# Designing an antibody Fv against a Pelecaniformes ICAM-3-like protein

The target is an intercellular adhesion molecule 3-like protein from Pelecaniformes, possibly a single domain of it.

Target (residues unprefixed): RPVPCRVSISPQEPTVEFGTSLLLNCTSTCRNYSQLNWEVSTTKMGTRGPGWVSLNIPNVTDWSLKIHCFGIFGAQRDISTTILRAY

Starting Fv (heavy chain H: and light chain L:, each numbered sequentially): VH: QVHLVQSGSELKKPGASVKVSCKASGYTSDSNFIKWVRQAPGQGLEWMGWILPNDSVPAYAQGFTGRFVFSLDTSVDTAFLEISSLKTEDTGIYYCATNYDDDEDSVQSFFLSLGVWGRGTLVTVSS VL: QSVLTQPPSASGTPGQSVNISCSGSSSNDDFLFMYWYQQLPGTAPKLLIYRDDNRPSGVPDRFSGSKSDTSASLAISGLRSEDEADYYCATIDAKNFDTLFGGGTKLTVL

Structure prediction before any mutation:
């Protein structure tokens, strides 16, 4: 009986001062994923390790930015979505 | 420089089967994802689904869960689409597509776009 | 019925600008970003715009994409006869990652 795999974004409600940097993390409850990746409208850099992937947004110039993290676990897929808000 | 080379056109009668191949050439590490798109004559693009990397598990769009089978042979970097019990409405061009991510440090996926396309295989089903 | 609605045709003369609309998309959680594909007569589609407004290498900057809450648009400036093609918008279903194509717009350059 398979246990559902989940991904989650931290922080869940990211906010950042306009023009400054923010680091996001995405974690998976399972390690056997074929994909654990971010999806953002512009290409950003980050790092990855076992069960996690980070996203570095070094100069936030959008007042809001939709950010997805997704995982593919065989036939199962999971996605987490947040909106980065600048102030 | 990744290229997808598809097998030649096929002429079949209703009730027959067809197997279309899609061979990847060039760099192929994280690019086992092969996506299939159909285009009936004079019609638009229709998503069929994909076959997942590393576990060879197919994912089919609604409407393609019966007579359509995706498979991979990773020893020759080739994906296959098999259509059984062919019908005249299966007539169309069948494209394979993928998007390779060459950046080993990338944390974003480019596999959601259809950046590299084969030339298509025309399958004609005629009584 | 397609999730994305495009006009079935568009036209322009060389040197003009043309916009091709794509409606039914949104920035809500049901769909990811917008993509555009060009299909020249007798050829396979080609990725033209990805993730709303990004151009792949080799796509001229006279092609540009934009998106609002209710619609997306492909703009082609400095129209040329080789731009005569079918243009498809597409999005990604956020639940199953299927690509959802629009019905296509046939662009004629007069």
């Amino acid at each position: 009986r398979p246990v559902p795999c989940r991904v989650s974004i931290s922080p869940q409600e990211p906010t950042v001062e306009f023009g400054t940097s923010l680091l996001l993390n995405c974690t998976s409850t399972c390690r056997n994923y074929s994909q654990l990746n971010w999806e953002v409208s512009t290409t950003k850099m980050g790092t990855r390790g076992p069960g996690w992937v980070s996203l570095n947004i070094p100069n936030v110039t959008d007042w809001s930015l939709k950010i997805h993290c997704f995982g593919i676990f065989g036939a199962q897929r999971d996605i987490s979505t947040t909106i980065l808000r600048a102030y | 420089q990744v290229h997808l080379v598809q097998s030649g056109s096929e002429l079949k009668k209703p009730g027959a089967s067809v197997k279309v191949s899609c061979k990847a050439s060039g760099y192929t590490s994280d690019s086992n994802f092969i996506k299939w798109v159909r285009q009936a004559p004079g019609q638009g693009l229709e998503w069929m689904g994909w076959i997942l990397p590393n576990d060879s598990v197919p994912a089919y769009a609604q409407g393609f869960t019966g007579r359509f089978v995706f498979s991979l042979d990773t020893s020759v970097d080739t994906a296959f689409l098999e259509i059984s019990s062919l019908k005249t409405e299966d007539t169309g061009i069948y494209y394979c597509a993928t998007n390779y991510d060459d950046d080993e440090d990338s944390v974003q996926s480019f596999f959601l776009s259809l950046g590299v396309w084969g030339r298509g295989t025309l399958v004609t089903v005629s009584s | 019925q397609s999730v994305l609605t495009q006009p079935p045709s568009a036209s322009g003369t060389p040197g003009q600008s043309v916009n091709i609309s794509c409606s039914g998309s949104s920035s809500n959680d049901d769909f990811l970003f917008m993509y555009w594909y060009q299909q020249l007569p007798g050829t396979a589609p080609k990725l033209l715009i990805y993730r709303d407004d990004n151009r792949p290498s080799g796509v001229p900057d006279r092609f540009s994409g934009s998106k609002s809450d209710t619609s997306a648009s492909l703009a082609i400036s400095g129209l040329r006869s080789e731009d005569e093609a079918d243009y498809y918008c597409a999005t990604i279903d956020a639940k199953n990652f299927d690509t959802l194509f629009g019905g296509g717009t046939k662009l004629t350059v007069l």

Every structure and outcome here is computed from a predicted interface, not measured.

## The heavy-chain CDR3 and its neighbours

Does H:S106P make this Fv a better binder? Yes, it is predicted to. H:Ser106 hydrogen-bonds through its backbone to Arg48, while proline holds no steady contact. Elsewhere, H:Val107 loses its backbone bond to Trp38, but CDR-H2 gains contacts with Ser34, Gln35 and Ile72. Proline restricts the backbone and may favor a useful loop shape, though that is an inference. This mutant becomes the baseline.

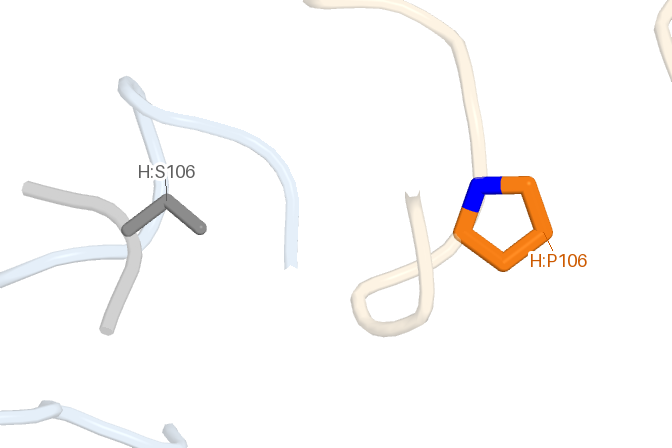
H:S106P, with the old binder laid onto the new pose, the old side chain gray and the new one orange; target residues, blue in these close-ups, are too distant to appear here. Each close-up shows one of several predicted models, with close polar atoms joined by dashes; the description keeps to bonds found in a majority of the models.

Can H:L52I + H:V107L + L:F33W be regarded as beneficial for engaging the target? No, the prediction is that it is detrimental. H:Ile52 keeps Gln35 but lets go of Ile72, and H:Leu107 loses the valine's contact with Lys44. L:Trp33 stays against His68 while trading Lys66 for Glu39. Thinner packing may be the cost, but no single swap can be blamed.

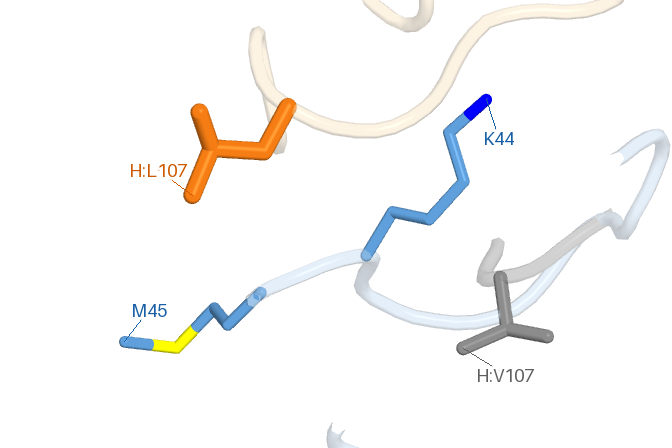
H:V107L near Lys44 and Met45, with the old binder laid onto the new pose.

With H:F110H, is binding tightened or loosened? Loosened, by the look of the model. H:Phe110 only grazes Glu39, and histidine finds no lasting partner. CDR-H2 loses its hydrogen bonds to Ser34, and L:Arg51 comes close to the similarly charged Lys44. Perhaps the hydrophobic ring matters mainly for supporting the loops.

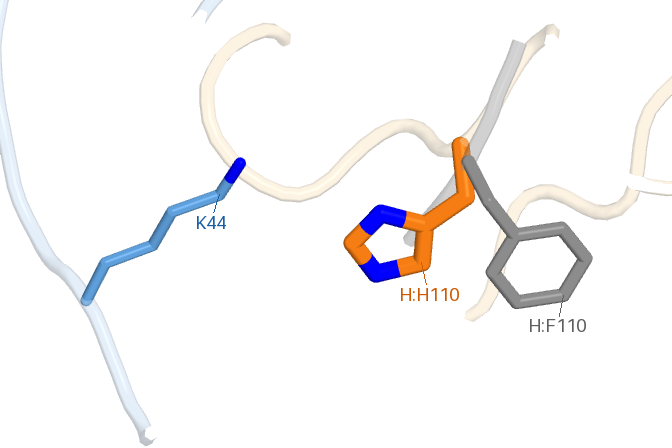
H:F110H near Lys44, with the old binder laid onto the new pose.

What is the predicted verdict on H:F110K? Detrimental. Instead of brushing Glu39, the side chain now puts a positive charge near Lys44. The pose shifts, and CDR-H3 gains hydrogen bonds to Trp38 and Val40 as CDR-H2 loses contacts. Both polar replacements bring like charges together at Lys44, which may add to the cost of removing phenylalanine. H:Phe110 stays.

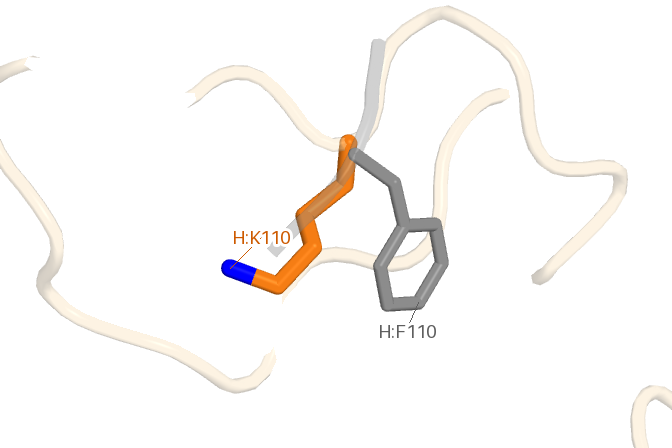
H:F110K, with the old binder laid onto the new pose and no target residue near enough to draw.

Does H:L112F make a better binder? Yes, according to the prediction. Leucine lies against Glu39 and bonds to it through the backbone. Phenylalanine gives up that bond but keeps the packing and also reaches Phe70, plausibly a good partner for another aromatic ring. H:Phe111 gains Ile72 and L:Leu32 gains His68, although the CDR-H2 bonds to Ser34 disappear. The swap joins H:S106P in the baseline.

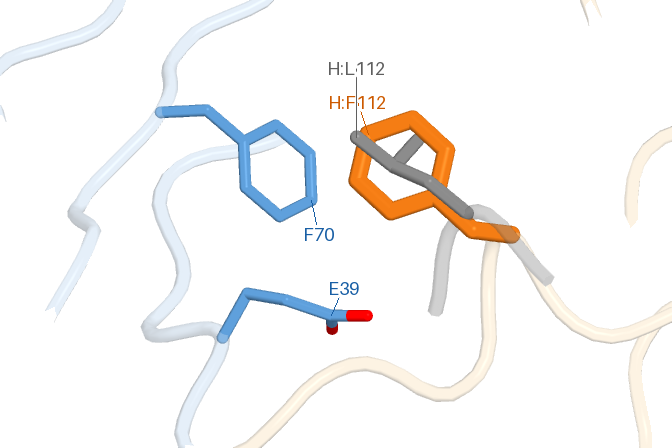
H:L112F with Glu39 and Phe70.

Can H:V107M be regarded as beneficial? No, it is predicted to be inconsequential. In this baseline, valine bonds backbone to backbone with Trp38 and nestles among Trp38, Gly46, Thr47 and Val53. Methionine exchanges all that for Met45, while H:Gln108 picks up Lys44. This part of the loop seems to have more than one acceptable arrangement, and valine stays.

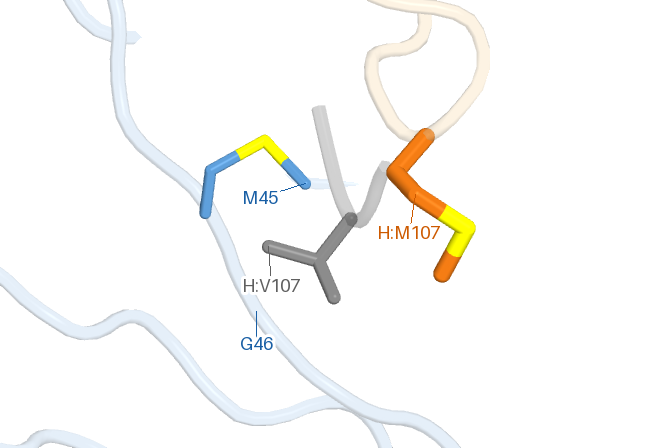
H:V107M beside Met45 and Gly46, with the old binder laid onto the new pose.

## Around Glu39, Phe70 and Arg77

With H:F33Y + H:F112I + L:R51Q, is binding tightened or loosened? Greatly loosened, the model suggests. H:Tyr33 meets Gln35 just as phenylalanine does, but H:Ile112 keeps only Glu39 and loses Phe70. L:Gln51 retains Ser41 while dropping the arginine's contact with Glu39 and its bond to the Val40 backbone. L:Asn96 also releases Arg77. Losing both an aromatic contact and a positive charge beside Glu39 could explain the fall, though their shares are unknown.

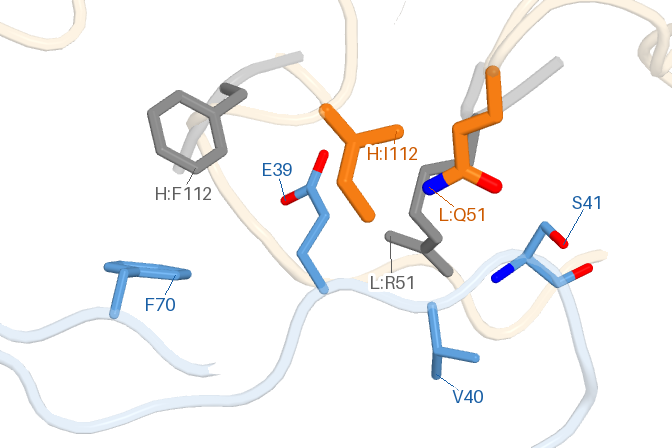
L:R51Q and H:F112I with Glu39, Val40, Ser41 and Phe70.

How about the verdict on L:N96V? Detrimental, as computed. Asparagine and valine both hydrogen-bond to Arg77 through the backbone, so the contacts do not explain the result. Valine branches close to the backbone and might suit this loop less well.

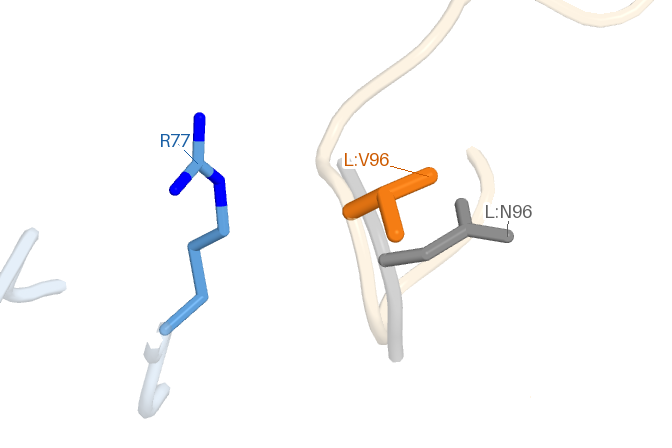
L:N96V beside Arg77.

Does H:P106Q improve the binder? No, it is predicted to be no different. Proline merely skims Arg48, whereas glutamine makes a backbone hydrogen bond to it, and L:Arg51 loses its packing against Ser41. Whatever proline contributes, it is apparently not irreplaceable, but it remains in the baseline.

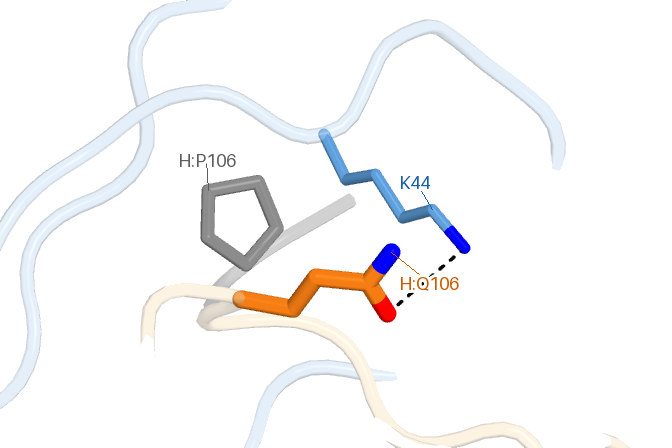
H:P106Q with Lys44.

Can L:F33S + L:N96E + L:F97I be considered beneficial? No, it is expected to be detrimental. L:Phe33 covers Glu39, Val40, Ser41 and His68, while serine reaches only Glu39, albeit with a hydrogen bond. L:Glu96 loses the backbone bond to Arg77. L:Ile97 makes one of its own and touches Asp78 and Ile79, but abandons Phe70 and Ile72. L:Asp98 also forms a salt bridge with Arg77. The new polar contacts seem not to repay the lost aromatic packing.

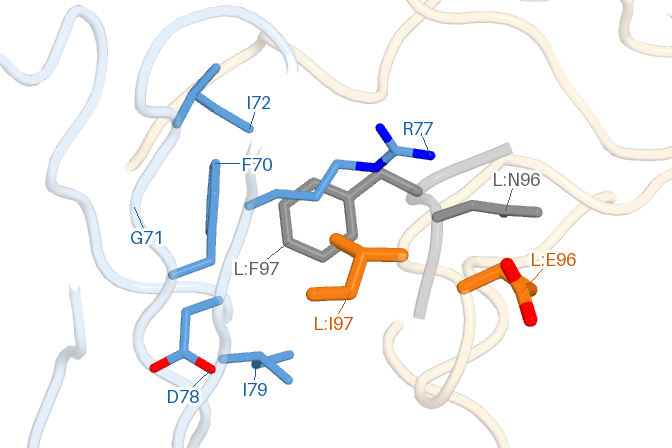
L:F97I and L:N96E with Phe70, Gly71, Ile72, Arg77, Asp78 and Ile79.

With H:F33Y + H:F112M + L:F97V, does binding tighten or loosen? It loosens sharply in the prediction. The pose moves, and H:Tyr33 meets Thr42 instead of Gln35. H:Met112 loses Phe70 and hardly reaches Glu39, while L:Val97 keeps Phe70 and Arg77 but not Ile72 or Ile79. Again L:Asp98 pairs with Arg77 without rescuing the mutant. Removing two rings from the same hydrophobic patch is a plausible cause, although H:F33Y may contribute too.

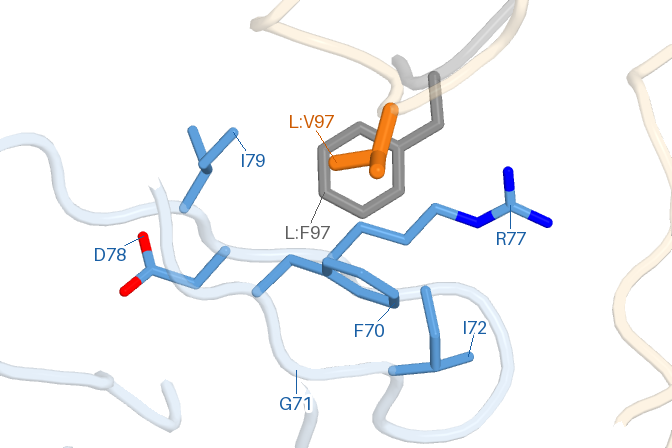
L:F97V with Phe70, Gly71, Ile72, Arg77, Asp78 and Ile79.

## The light-chain loops near Ser41 and His68

And the verdict on L:L32A + L:R51Y + L:A94S? Neutral, by prediction. L:Ala32 gives up the leucine's packing against His68 and Ile79 and makes a backbone bond to Lys66. In a shifted pose, L:Tyr51 covers Glu39 and Ser41, as arginine does, and also Val40 and His68. It hydrogen-bonds to His68 and the backbones of Glu39 and Lys66. Position 94 stays at the edge of Ile79. Gains and losses may cancel, and the baseline stands.

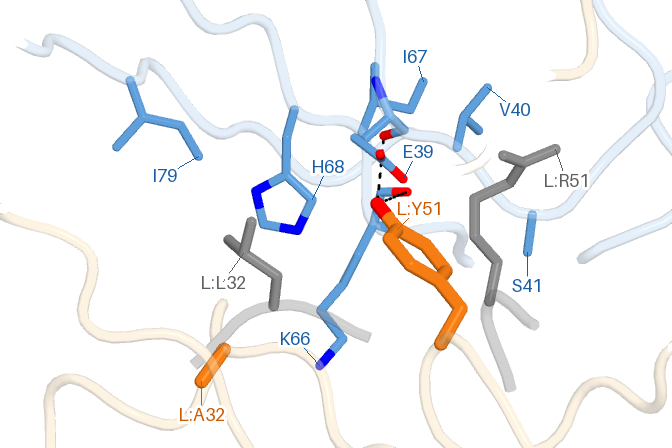
L:R51Y and L:L32A with Glu39, Val40, Ser41, Lys66, Ile67, His68 and Ile79.

Does L:D53L make a better binder? No, the model finds it about the same. Aspartate and leucine each only brush Ser41. Exchanging a charge for a hydrophobic group probably matters little this far out on the rim, and the swap is not kept.

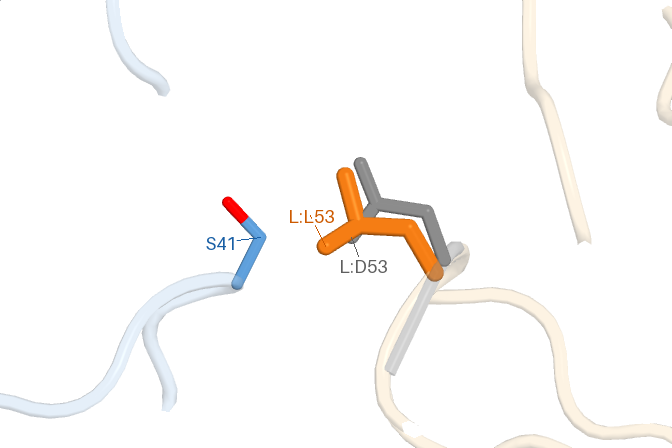
L:D53L beside Ser41.

## Along Ser34 to Arg48

Can H:P106S + H:V107L + L:A94V be regarded as beneficial? No, its computed effect is inconsequential. H:Ser106 grazes Asn37 as well as Arg48, and L:Val94 is as marginal to Ile79 as alanine. H:Leu107 loses Trp38 but keeps Gly46, Thr47 and Val53 and adds Met45. The baseline is unchanged. Notice that restoring serine carries no net cost in this company, so the earlier benefit of proline may depend on context.

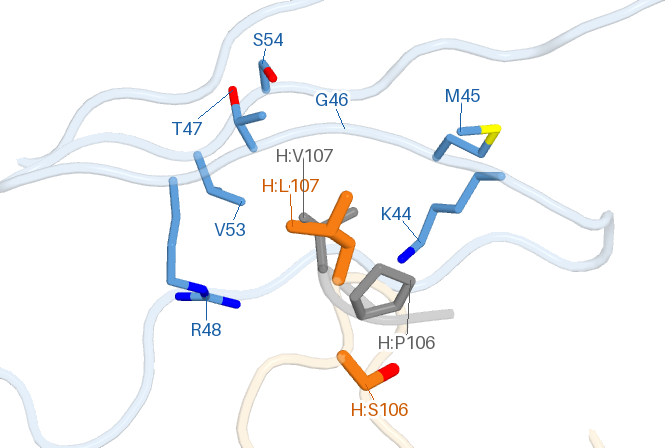
H:V107L and H:P106S with the Lys44 to Arg48 stretch, Val53 and Ser54.

With H:S31F + H:L52I + H:Q108T, is binding tightened or loosened? Tightened, by the look of the prediction. H:Ser31 brushes Gln35, and phenylalanine there has no steady partner. H:Thr108 loses the glutamine's bond to the Val40 backbone and only skirts Trp38, Val40 and Lys44. H:Leu52 hardly reaches Ser34 and Gly74, whereas isoleucine settles against Ser34 and Ile72. Meanwhile H:Phe33 leaves Gln35 and H:Trp50 leaves Ile72.

The isoleucine's packing is the visible gain, but H:L52I also appears in an earlier, weaker mutant and is never tested alone. All three swaps enter the baseline together.

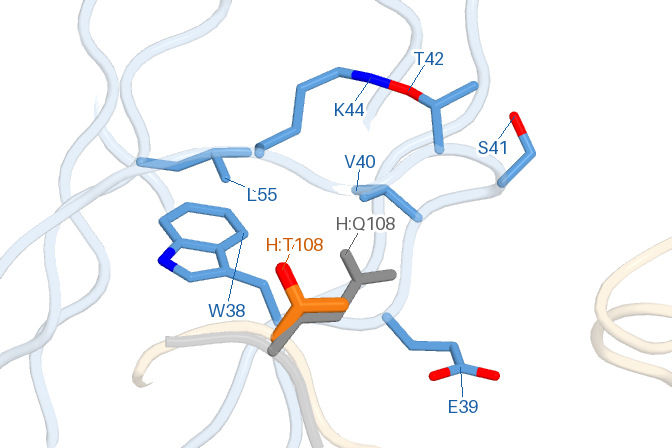
H:Q108T with Trp38, Glu39, Val40, Ser41, Thr42, Lys44 and Leu55.

What verdict does the model give on H:F33V? Neutral. Neither phenylalanine nor valine holds a steady contact with the target in this baseline, which probably explains why shrinking the side chain costs nothing. H:Phe33 stays.

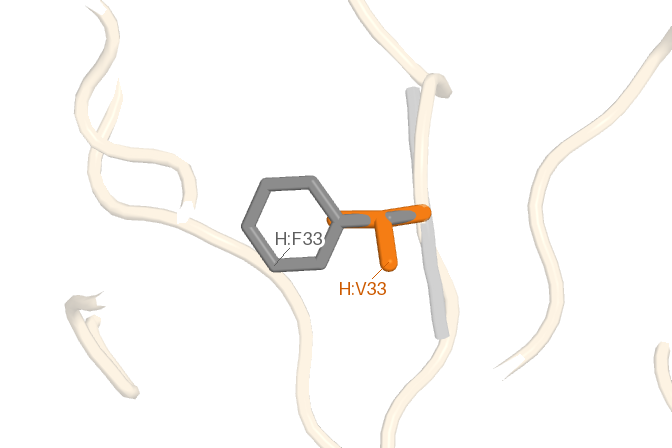
H:F33V, with no target residue near enough to draw.

Does H:V107W + H:F111V + H:F112G make a better binder? No, a far worse one is predicted. H:Trp107 loses the valine's bond to Trp38 and all its packing. H:Val111 keeps Phe70 but trades Gln35 and Ile72 for Glu39, and H:Gly112 loses Phe70 and scarcely meets Glu39. H:Trp50 also comes away from Arg77. Stripping two neighbouring rings probably hollows out the interface, though the bulky tryptophan may share the blame. None of these swaps is kept.

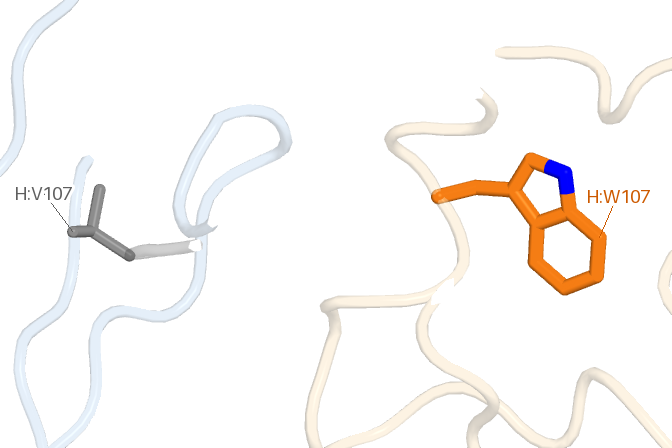
H:V107W, with the old binder laid onto the new pose and no target residue near enough to draw.

## What the target wants

The best design carries H:S31F + H:L52I + H:S106P + H:Q108T + H:L112F. It is predicted to bind far better than the start, with a confidently modelled interface.

Its sequence: VH: QVHLVQSGSELKKPGASVKVSCKASGYTSDFNFIKWVRQAPGQGLEWMGWIIPNDSVPAYAQGFTGRFVFSLDTSVDTAFLEISSLKTEDTGIYYCATNYDDDEDPVTSFFFSLGVWGRGTLVTVSS VL: QSVLTQPPSASGTPGQSVNISCSGSSSNDDFLFMYWYQQLPGTAPKLLIYRDDNRPSGVPDRFSGSKSDTSASLAISGLRSEDEADYYCATIDAKNFDTLFGGGTKLTVL

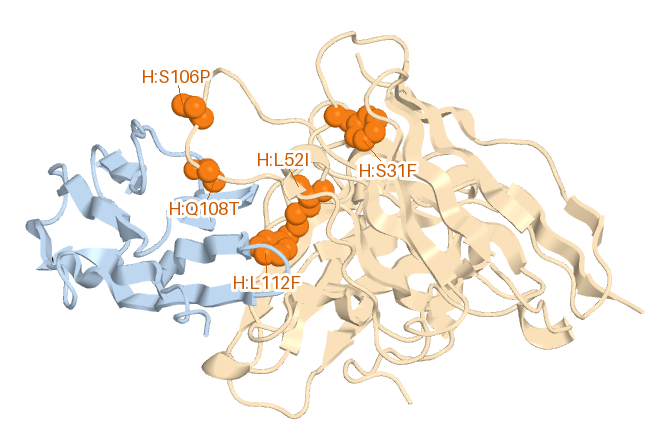
The whole final complex, with the target pale blue, the binder pale orange and the side chains that differ from the start as orange spheres.

The predictions favor aromatic cover over the patch formed by Phe70, Ile72 and Ile79, supplied by H:Phe111, H:Phe112 and L:Phe97, with hydrophobic H:Ile52 and L:Leu32 alongside. The evidence is clearest for H:Phe112, which helps as a single swap.

Around Glu39 and Ser41, they favor a mix of rings and polar groups. L:Phe33 provides packing, L:Tyr35 a hydrogen bond and L:Arg51 a salt bridge to Glu39, while L:Asn54 bonds to the Ser41 backbone. At Arg77, H:Trp50 supplies a ring and L:Asn96 a backbone bond. Trp38 pairs with the backbones of H:Val107 and H:Ser109, and position H:107 also tolerates methionine or, in one combination, leucine. H:106 and L:53 allow some freedom, as does H:33 for valine.

The predictions argue against histidine or lysine at H:110, positive charge near Lys44 and valine at L:96. Above all, they disfavor giving up the phenylalanines around Phe70: every combination that does so fares worse, even when it gains a salt bridge.